Target, a DUF6894 domain-containing protein from Sphingomonas: MPRYFFDTDNHTHDGDNEGTDLADDDEARVQAIIFAGDYLRDHPGIVSAGNRFSVSVRDARDTILLTVVVTVEDPREPGE

Starting binder, a 119-residue nanobody (VHH): QVQLQESGGGLVQAGGSLRLSCAASGSVSSISSMGWYRQAPGKEREFVAAIISADYTRYRDSVKGRFTISRDNAKNTVYLQMNSLKPEDTAVYYCAALLLEHHRLRAYWGQGTQVTVSS

A model of the two together, with the target as the first chain:
Amino acid sequence: MPRYFFDTDNHTHDGDNEGTDLADDDEARVQAIIFAGDYLRDHPGIVSAGNRFSVSVRDARDTILLTVVVTVEDPREPGE
Amino acid sequence: QVQLQESGGGLVQAGGSLRLSCAASGSVSSISSMGWYRQAPGKEREFVAAIISADYTRYRDSVKGRFTISRDNAKNTVYLQMNSLKPEDTAVYYCAALLLEHHRLRAYWGQGTQVTVSS
């Protein structure tokens, strides 16, 4: 089973140094979405207008396979 | 952390059926998914089926249409209904749970239950 690493980025990078064996890339994608949702629920203040939160999936070769990106936009204050 | 207890393995003739159960206890609210994996002698552990966040399910292609994963949320138990069993389904079947703990995704495993399909 391939090993995957789930790194978070919120102005400060938190690299996963443990990893988790998963069936395939599709399972890793689904778990990254759940990870991001759980993280946001527990930390509702990490994303505001003008910044972003992300969860990146890496494989054992340190290749980034996908990134889940969360942003909040205020349409009254576009840009930045 | 969780503890996982599998049951329902055994010996069955080809074409037969078995139902595996996996009861979870401990920090069950942190579970992001539960699933079944299997390992035949001399082979790597392989994915069989998973149930993820209520009603999203995934299956290995070779079992699709023959196996069905389901969950009883009141009992924190997942089931694997295995129909039309073939000798190549012979393996130790492991229950696994994925938990989100301290900003890490972690896997927890049961002890395994033997499934043997005779021809």

Residues are numbered sequentially along each chain, not by an antibody scheme. All structures and binding changes came from computational prediction rather than measurement.

The site on the target comprised an acidic loop (Asp14, Asp16, Glu18), a patch formed by Phe6, Thr20 and Leu22, and a helical face running from Glu27 to Asp42. In the starting complex, the binder's CDR3 spanned all three. CDR1 hydrogen-bonded to target Gln31, CDR2 met the helix and target Asp24 and Asp26, and framework residues touched target Met1, Ala23 and Glu27. Each variant was made from the best design so far, called the template.

## Variant 1

Y56W, L98Y, R104T and R106K together amounted to a predicted downgrade to binding. Binder Arg104 had formed salt bridges with target Asp14 and Asp16 and a hydrogen bond to the Gly15 backbone, all of which the short, neutral threonine lost. Trp56 still packed on target Val30, Tyr98 lay against target Thr20 and Leu22, and Lys106 kept the salt bridge to target Glu18. R104T was therefore the likeliest cause, although it was not isolated.

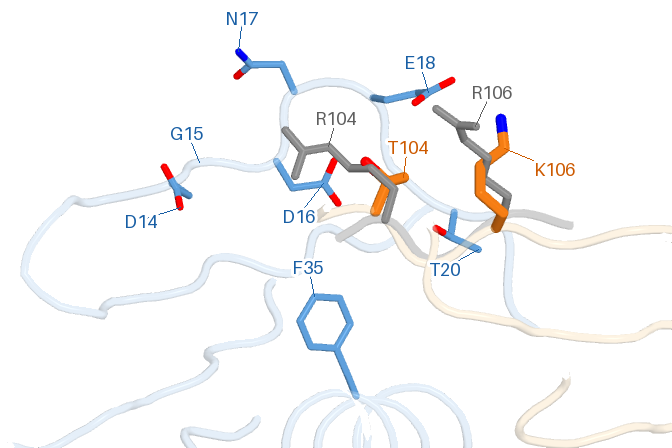
R104T and R106K near target Asp14, Asp16 and Glu18, with old side chains gray, new ones orange and target residues blue. Each close-up shows one of several predicted models, with close polar atoms joined by dashes; some don't hold up in repeat predictions, and the text doesn't count them.

## Variant 2

The H103I, R106D form of the binder was predicted to grip the target far less tightly. Ile103 still packed on target Tyr39, but Asp106 lost the salt bridge to target Glu18, and binder Arg104 let go of target Asp14 and Gly15. A negative charge beside the acidic loop may have disturbed this whole stretch of CDR3.

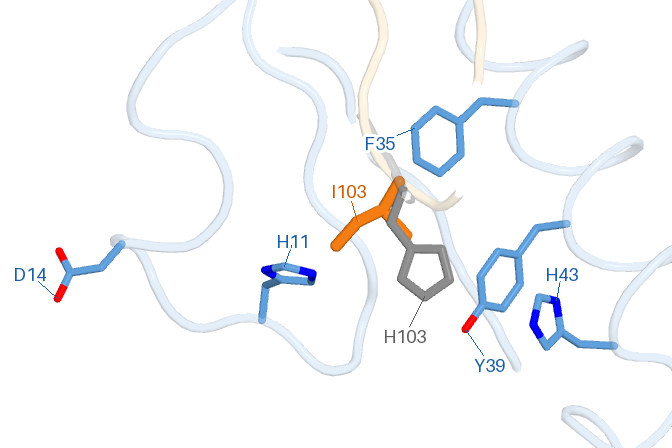
H103I beside target Phe35, Tyr39 and His43.

## Variant 3

As a result of S33L, L98H, R104M and R106G, computed affinity decreased sharply. The binder could not be placed reliably, so its new contacts were unknown. The changes removed both arginines facing the acidic loop, the serine bonded to target Gln31 and the leucine resting on target Leu22; any of these losses could have contributed.

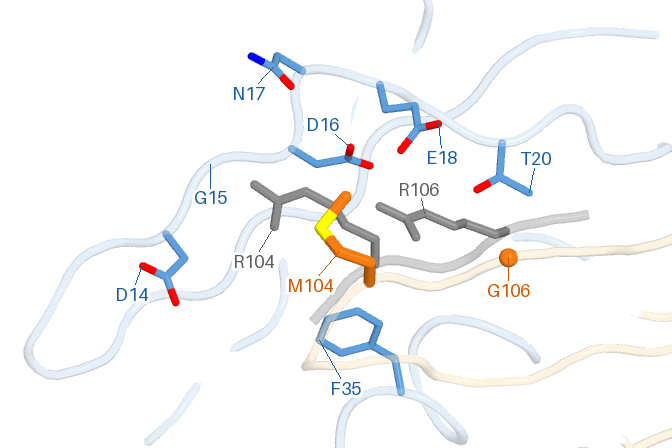
R104M and R106G at the target loop from Asp14 to Glu18.

## Variant 4

The expected effect of S32Y, Y56R, L100D and R106K was much weaker binding. Again, no dependable binding geometry emerged. Binder Leu100 had packed on target Ile34, Phe35 and Asp38, a surface that a short, charged aspartate would probably cover poorly. Tyrosine may also have been too bulky where binder Ser32 had bonded to target Gln31.

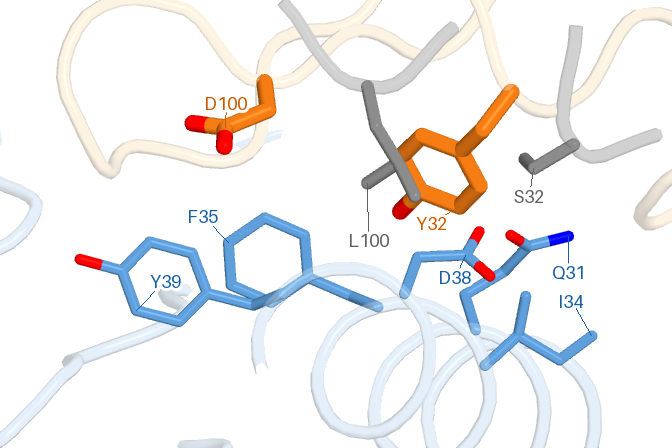
S32Y and L100D facing target Gln31, Ile34, Phe35 and Asp38.

## Variant 5

According to the model, R58I weakened the interface with the target. Binder Arg58 had formed salt bridges with target Asp24 and Asp26 and packed on Glu27, whereas isoleucine reached only target Val30. That nonpolar contact apparently did not repay the lost charge pairing, even with binder Leu100 newly touching target Tyr39.

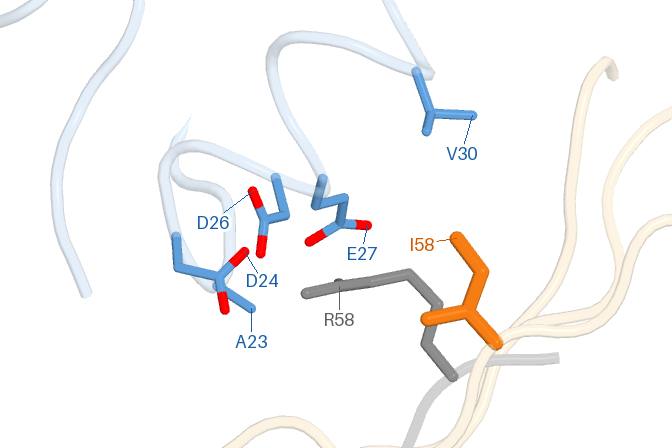
R58I among target Asp24, Asp26, Glu27 and Val30.

## Variant 6

L100E with H103L left predicted binding about unchanged. Glu100 packed on target Phe35 and Tyr39, and Leu103 on target Thr8 and Tyr39, while binder Ser32 switched its hydrogen bond from target Gln31 to Asp38. An acid was thus tolerated at position 100 in this pairing, perhaps because glutamate's methylene groups could still pack, or because Leu103 offset a cost. Neither change was kept.

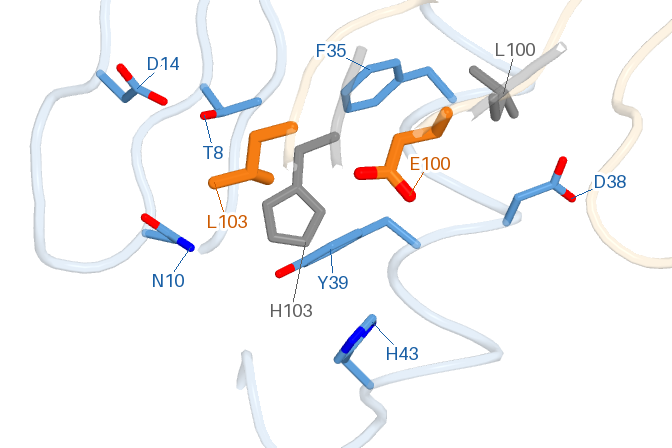
L100E and H103L near target Thr8, Phe35 and Tyr39.

## Variant 7

S32N, Y56L, R58E and A107S represented a downgrade to modelled binding. Glu58 made no lasting contact where arginine had paired with target Asp24 and Asp26, consistent with repulsion between acids. Leu56 stayed on target Val30, Asn32 traded a hydrogen bond for packing on target Ile34, and binder position 107 made little contact in either form. The charge reversal was the most plausible cause.

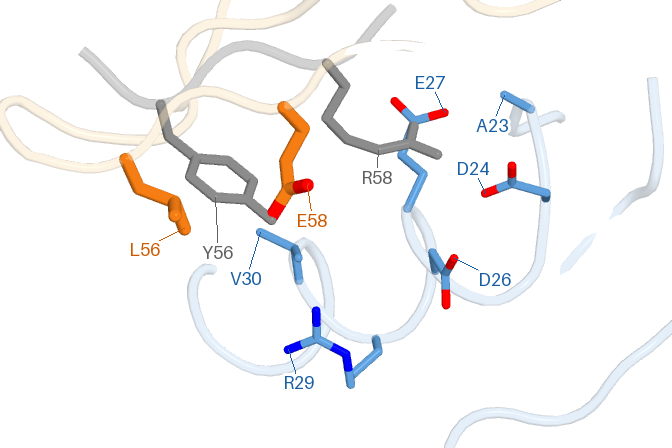
R58E and Y56L near target Asp24, Asp26 and Val30.

## Variant 8

The H103M form was predicted to grip the target more tightly, and it became the template. Binder His103 had touched target Tyr39 and His43; methionine kept only Tyr39, which binder Leu100 now also reached. A flexible nonpolar chain may have suited that aromatic ring. However, a hydrogen bond to target Gln31 and a salt bridge to target Asp26 were lost elsewhere, so the contacts did not fully explain the gain.

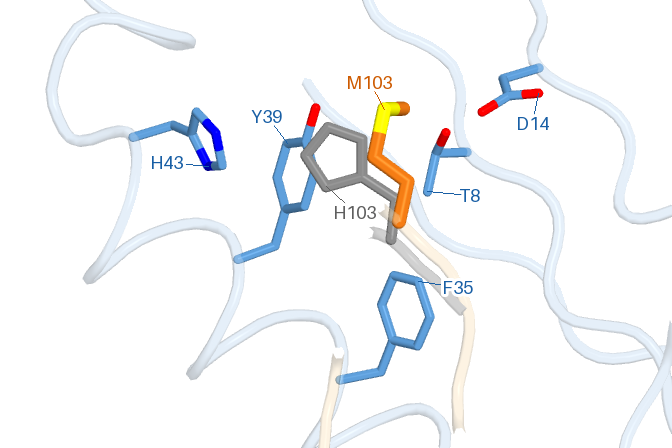
H103M beside target Phe35, Tyr39 and His43.

## Variant 9

After M103V, computed affinity roughly held. Valine packed on target Tyr39 as methionine had, suggesting that this contact did not require a long side chain. Binder Arg104 and Leu105 lost packing on target Glu18 and Phe35, respectively, at no evident cost. The template retained Met103.

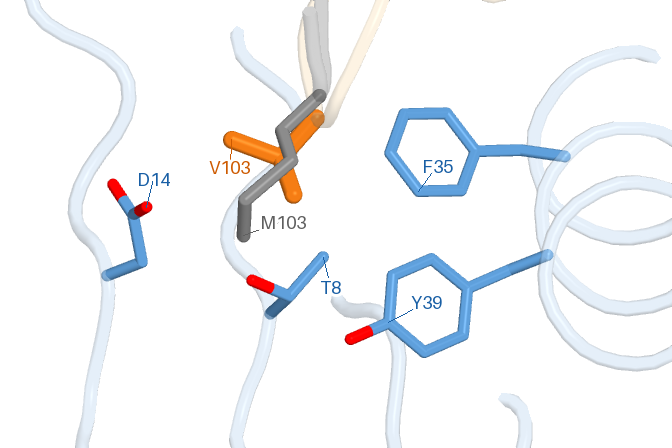
M103V near target Thr8, Phe35 and Tyr39.

## Variant 10

The expected effect of L98Y with M103H was stronger binding, and both changes were carried forward. Binder Leu98 had packed on target Leu22 and Gln31, whereas tyrosine covered Thr20 and Leu22; His103 kept the contact with target Tyr39.

Because M103H restored the original residue, the new template differed from the start only by L98Y, which isolated that change as beneficial. The ring probably offered a broader packing surface. Any such benefit in variant 1 had apparently been outweighed by the accompanying changes.

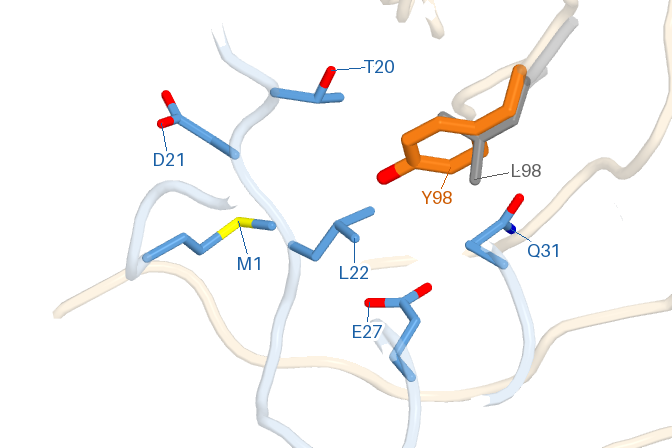
L98Y beside target Thr20, Leu22 and Gln31.

## Variant 11

In the model, S32K, R58I, L100I and H103I greatly weakened the interface. Lys32 gained a salt bridge with target Asp38 but came close to the like charge of target Arg41. Ile58 lost the bridge to target Asp24, and binder Arg104 lost its bridge to target Glu18. Ile100 no longer reached target Tyr39, while Ile103 lay against that ring and target Asp14. Several costs probably accumulated, including the one already seen for R58I alone.

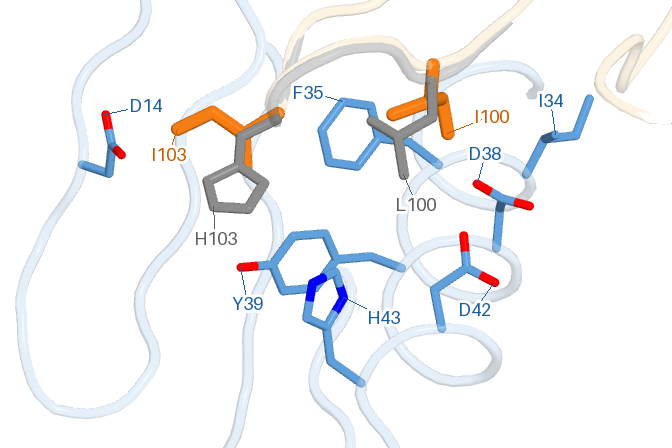
L100I and H103I near target Asp14, Phe35, Asp38 and Tyr39.

## Variant 12

I52T with Y98F left modelled binding essentially unchanged, so the template stayed. The smaller Thr52 only grazed target Ile34, and Phe98 packed on target Leu22 and Gln31, suggesting that the tyrosine hydroxyl was dispensable. Nearby, binder Tyr37 shifted its packing from target Met1 to Ala23 and Glu27, and binder Arg58 exchanged its bridge to target Asp24 for contact with Val30.

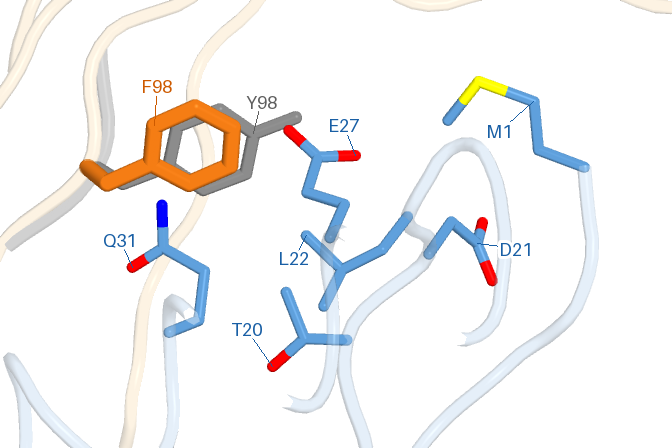
Y98F beside target Thr20, Leu22 and Gln31.

## Variant 13

R104Q was a large downgrade to predicted binding. In the template, binder Arg104 formed salt bridges with target Asp14, Asp16 and Glu18 and hydrogen-bonded to the Gly15 backbone. Glutamine managed only a hydrogen bond to target Asp16. This single change suggested that polarity was not enough, and that the acidic loop favored arginine's positive charge and reach.

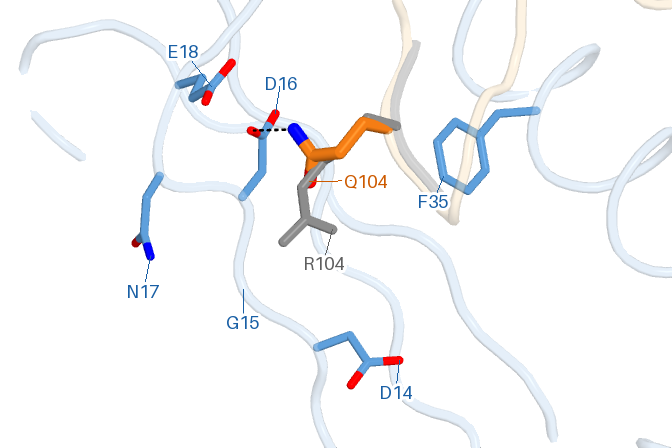
R104Q at target Asp14, Gly15, Asp16 and Glu18.

## Variant 14

The L105D form was computed to grip the target far less tightly. Binder Leu105 had nestled among target Phe6, Thr20, Gln31 and Phe35, with its backbone hydrogen-bonded to Thr20. With aspartate, the binder had no trustworthy placement. The probable reason was the cost of stripping water from a charged group in a largely nonpolar pocket.

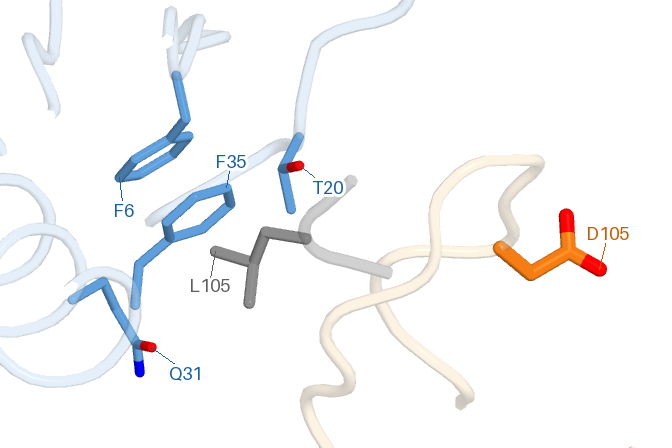
L105D, laid onto the template's pose, among target Phe6, Thr20, Gln31 and Phe35.

## Variant 15

As a result of L100F, predicted affinity decreased. Leucine had packed on target Phe35, Asp38 and Tyr39, whereas phenylalanine sat on Ile34 and Phe35. Binder Leu105 lost its own contact with target Phe35, and binder Ser32 moved its hydrogen bond from target Asp38 to Gln31. The larger ring seemingly disturbed its neighbors, and a regained salt bridge to target Asp26 did not compensate.

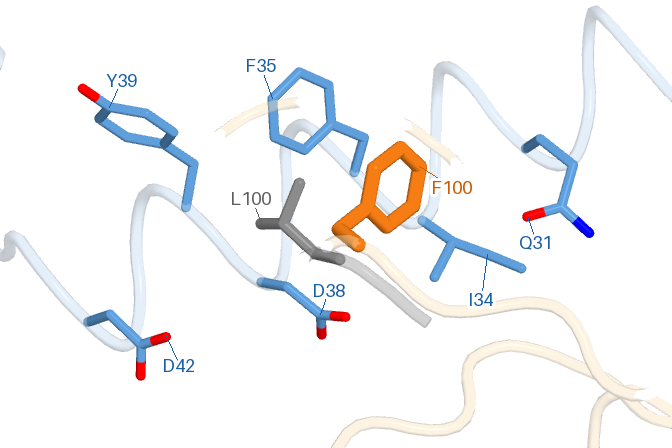
L100F against target Ile34, Phe35, Asp38 and Tyr39.

## Variant 16

The expected effect of I52T, A54G, Y98F and H102G was stronger binding, and all four entered the template. Phe98 packed on target Leu22, Thr52 and Gly102 only brushed target Ile34 and His43, respectively, and Gly54 had no stable contact.

Since I52T with Y98F had been neutral in variant 12, the gain pointed to one or both glycines, at least in this background. The contacts did not explain it. Glycine permits backbone angles that other residues disfavor and may have eased strain in the binder's loops.

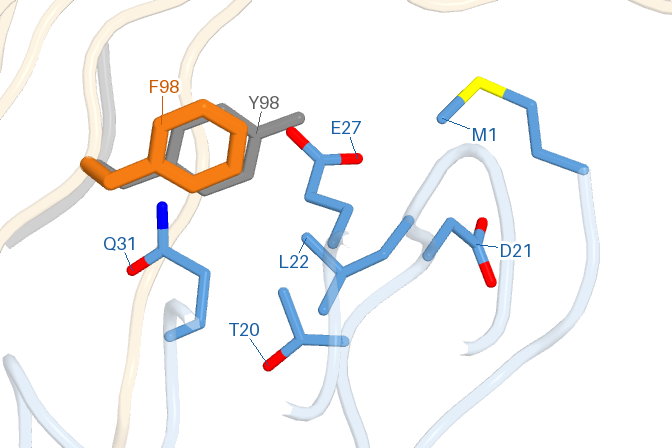
Y98F near target Met1, Thr20, Leu22 and Glu27.

## Variant 17

The model indicated that F98N severely weakened the interface. Asparagine touched target Gln31 but left Leu22, on which the ring had rested. Binder Ser32 also lost its hydrogen bond to target Asp38, and framework and CDR2 contacts rearranged. A small polar amide was presumably a poor partner for the target's leucine.

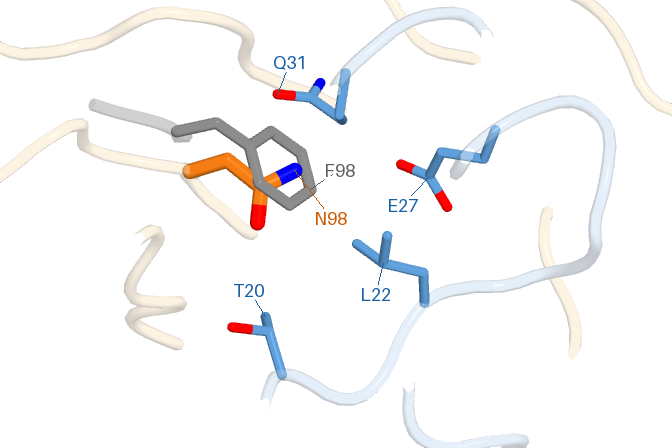
F98N between target Leu22 and Gln31.

## Variant 18

S32L, L100W, R104G and L105K greatly weakened predicted binding. No reliable complex was obtained, so the reasons could only be inferred. Glycine removed the side chain that engaged the target's acidic loop, lysine brought a charge to the pocket by target Phe6, and tryptophan added bulk where phenylalanine had already fared poorly. Leucine also lacked the hydroxyl of binder Ser32, which had bonded to target Asp38.

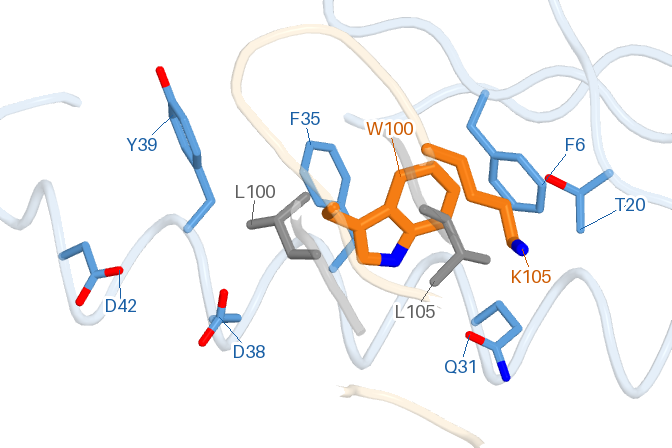
L105K and L100W near target Phe6, Thr20, Phe35 and Tyr39.

## Variant 19

S32I with F98D amounted to a large downgrade to computed binding. The binder's position was again uncertain. Aspartate replaced the ring covering target Leu22, and isoleucine could not supply a side-chain hydrogen bond to target Asp38. The result for F98N suggested that F98D could have sufficed, but the two changes were not separated.

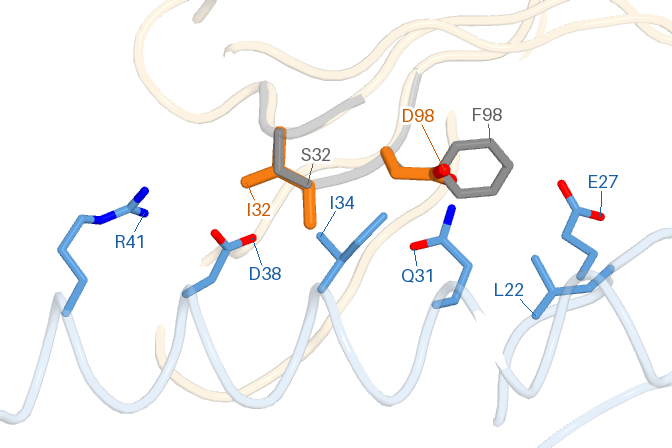
F98D and S32I, laid onto the template's pose, near target Leu22, Gln31, Ile34 and Asp38.

## Final design

The best design overall was variant 16: QVQLQESGGGLVQAGGSLRLSCAASGSVSSISSMGWYRQAPGKEREFVAAITSGDYTRYRDSVKGRFTISRDNAKNTVYLQMNSLKPEDTAVYYCAAFLLEGHRLRAYWGQGTQVTVSS

It differed from the start by I52T, A54G, L98F and H102G. Its predicted binding was far better than that of the starting nanobody, and its interface was modelled with confidence.

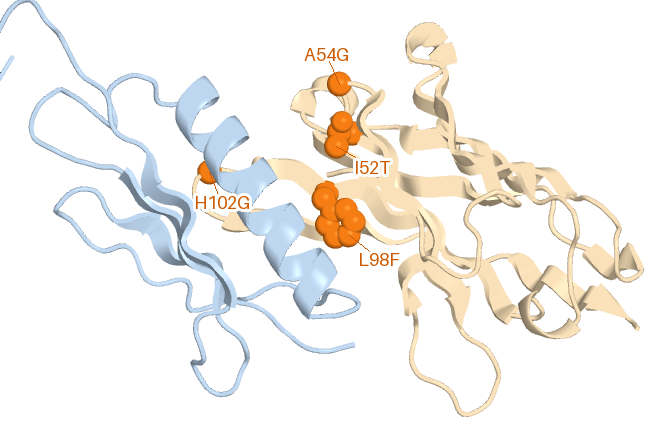
The final complex, with the target pale blue, the binder pale orange and side chains that differ from the start as orange spheres.

## What the predictions favored

The predictions favored a CDR3 that brought positive charge to the target's acidic loop and nonpolar side chains to the adjacent surface. Single changes gave the clearest support to three binder residues: Arg104 against target Asp14, Asp16 and Glu18; Leu105 in the pocket by target Phe6 and Phe35; and an aromatic ring at position 98, tyrosine or phenylalanine, on target Leu22.

Around this core, leucine was preferred to phenylalanine at binder position 100, and arginine to isoleucine at 58, although Arg58 had no salt bridge in the final complex. A basic residue at 106 facing target Glu18 and a small hydrogen-bonding residue at 32 also appeared useful, on the weaker evidence of combined changes. Binder position 103 accepted histidine, methionine or valine against target Tyr39, and glycine at 54, 102 or both seemed to help with little direct contact.

The predictions argued against removing the charge at binder position 104, placing a small polar residue at 98, burying a charge at 105 or adding a bulky ring at 100. Less directly, they also disfavored acids at 58 and 106, where the target was already negatively charged.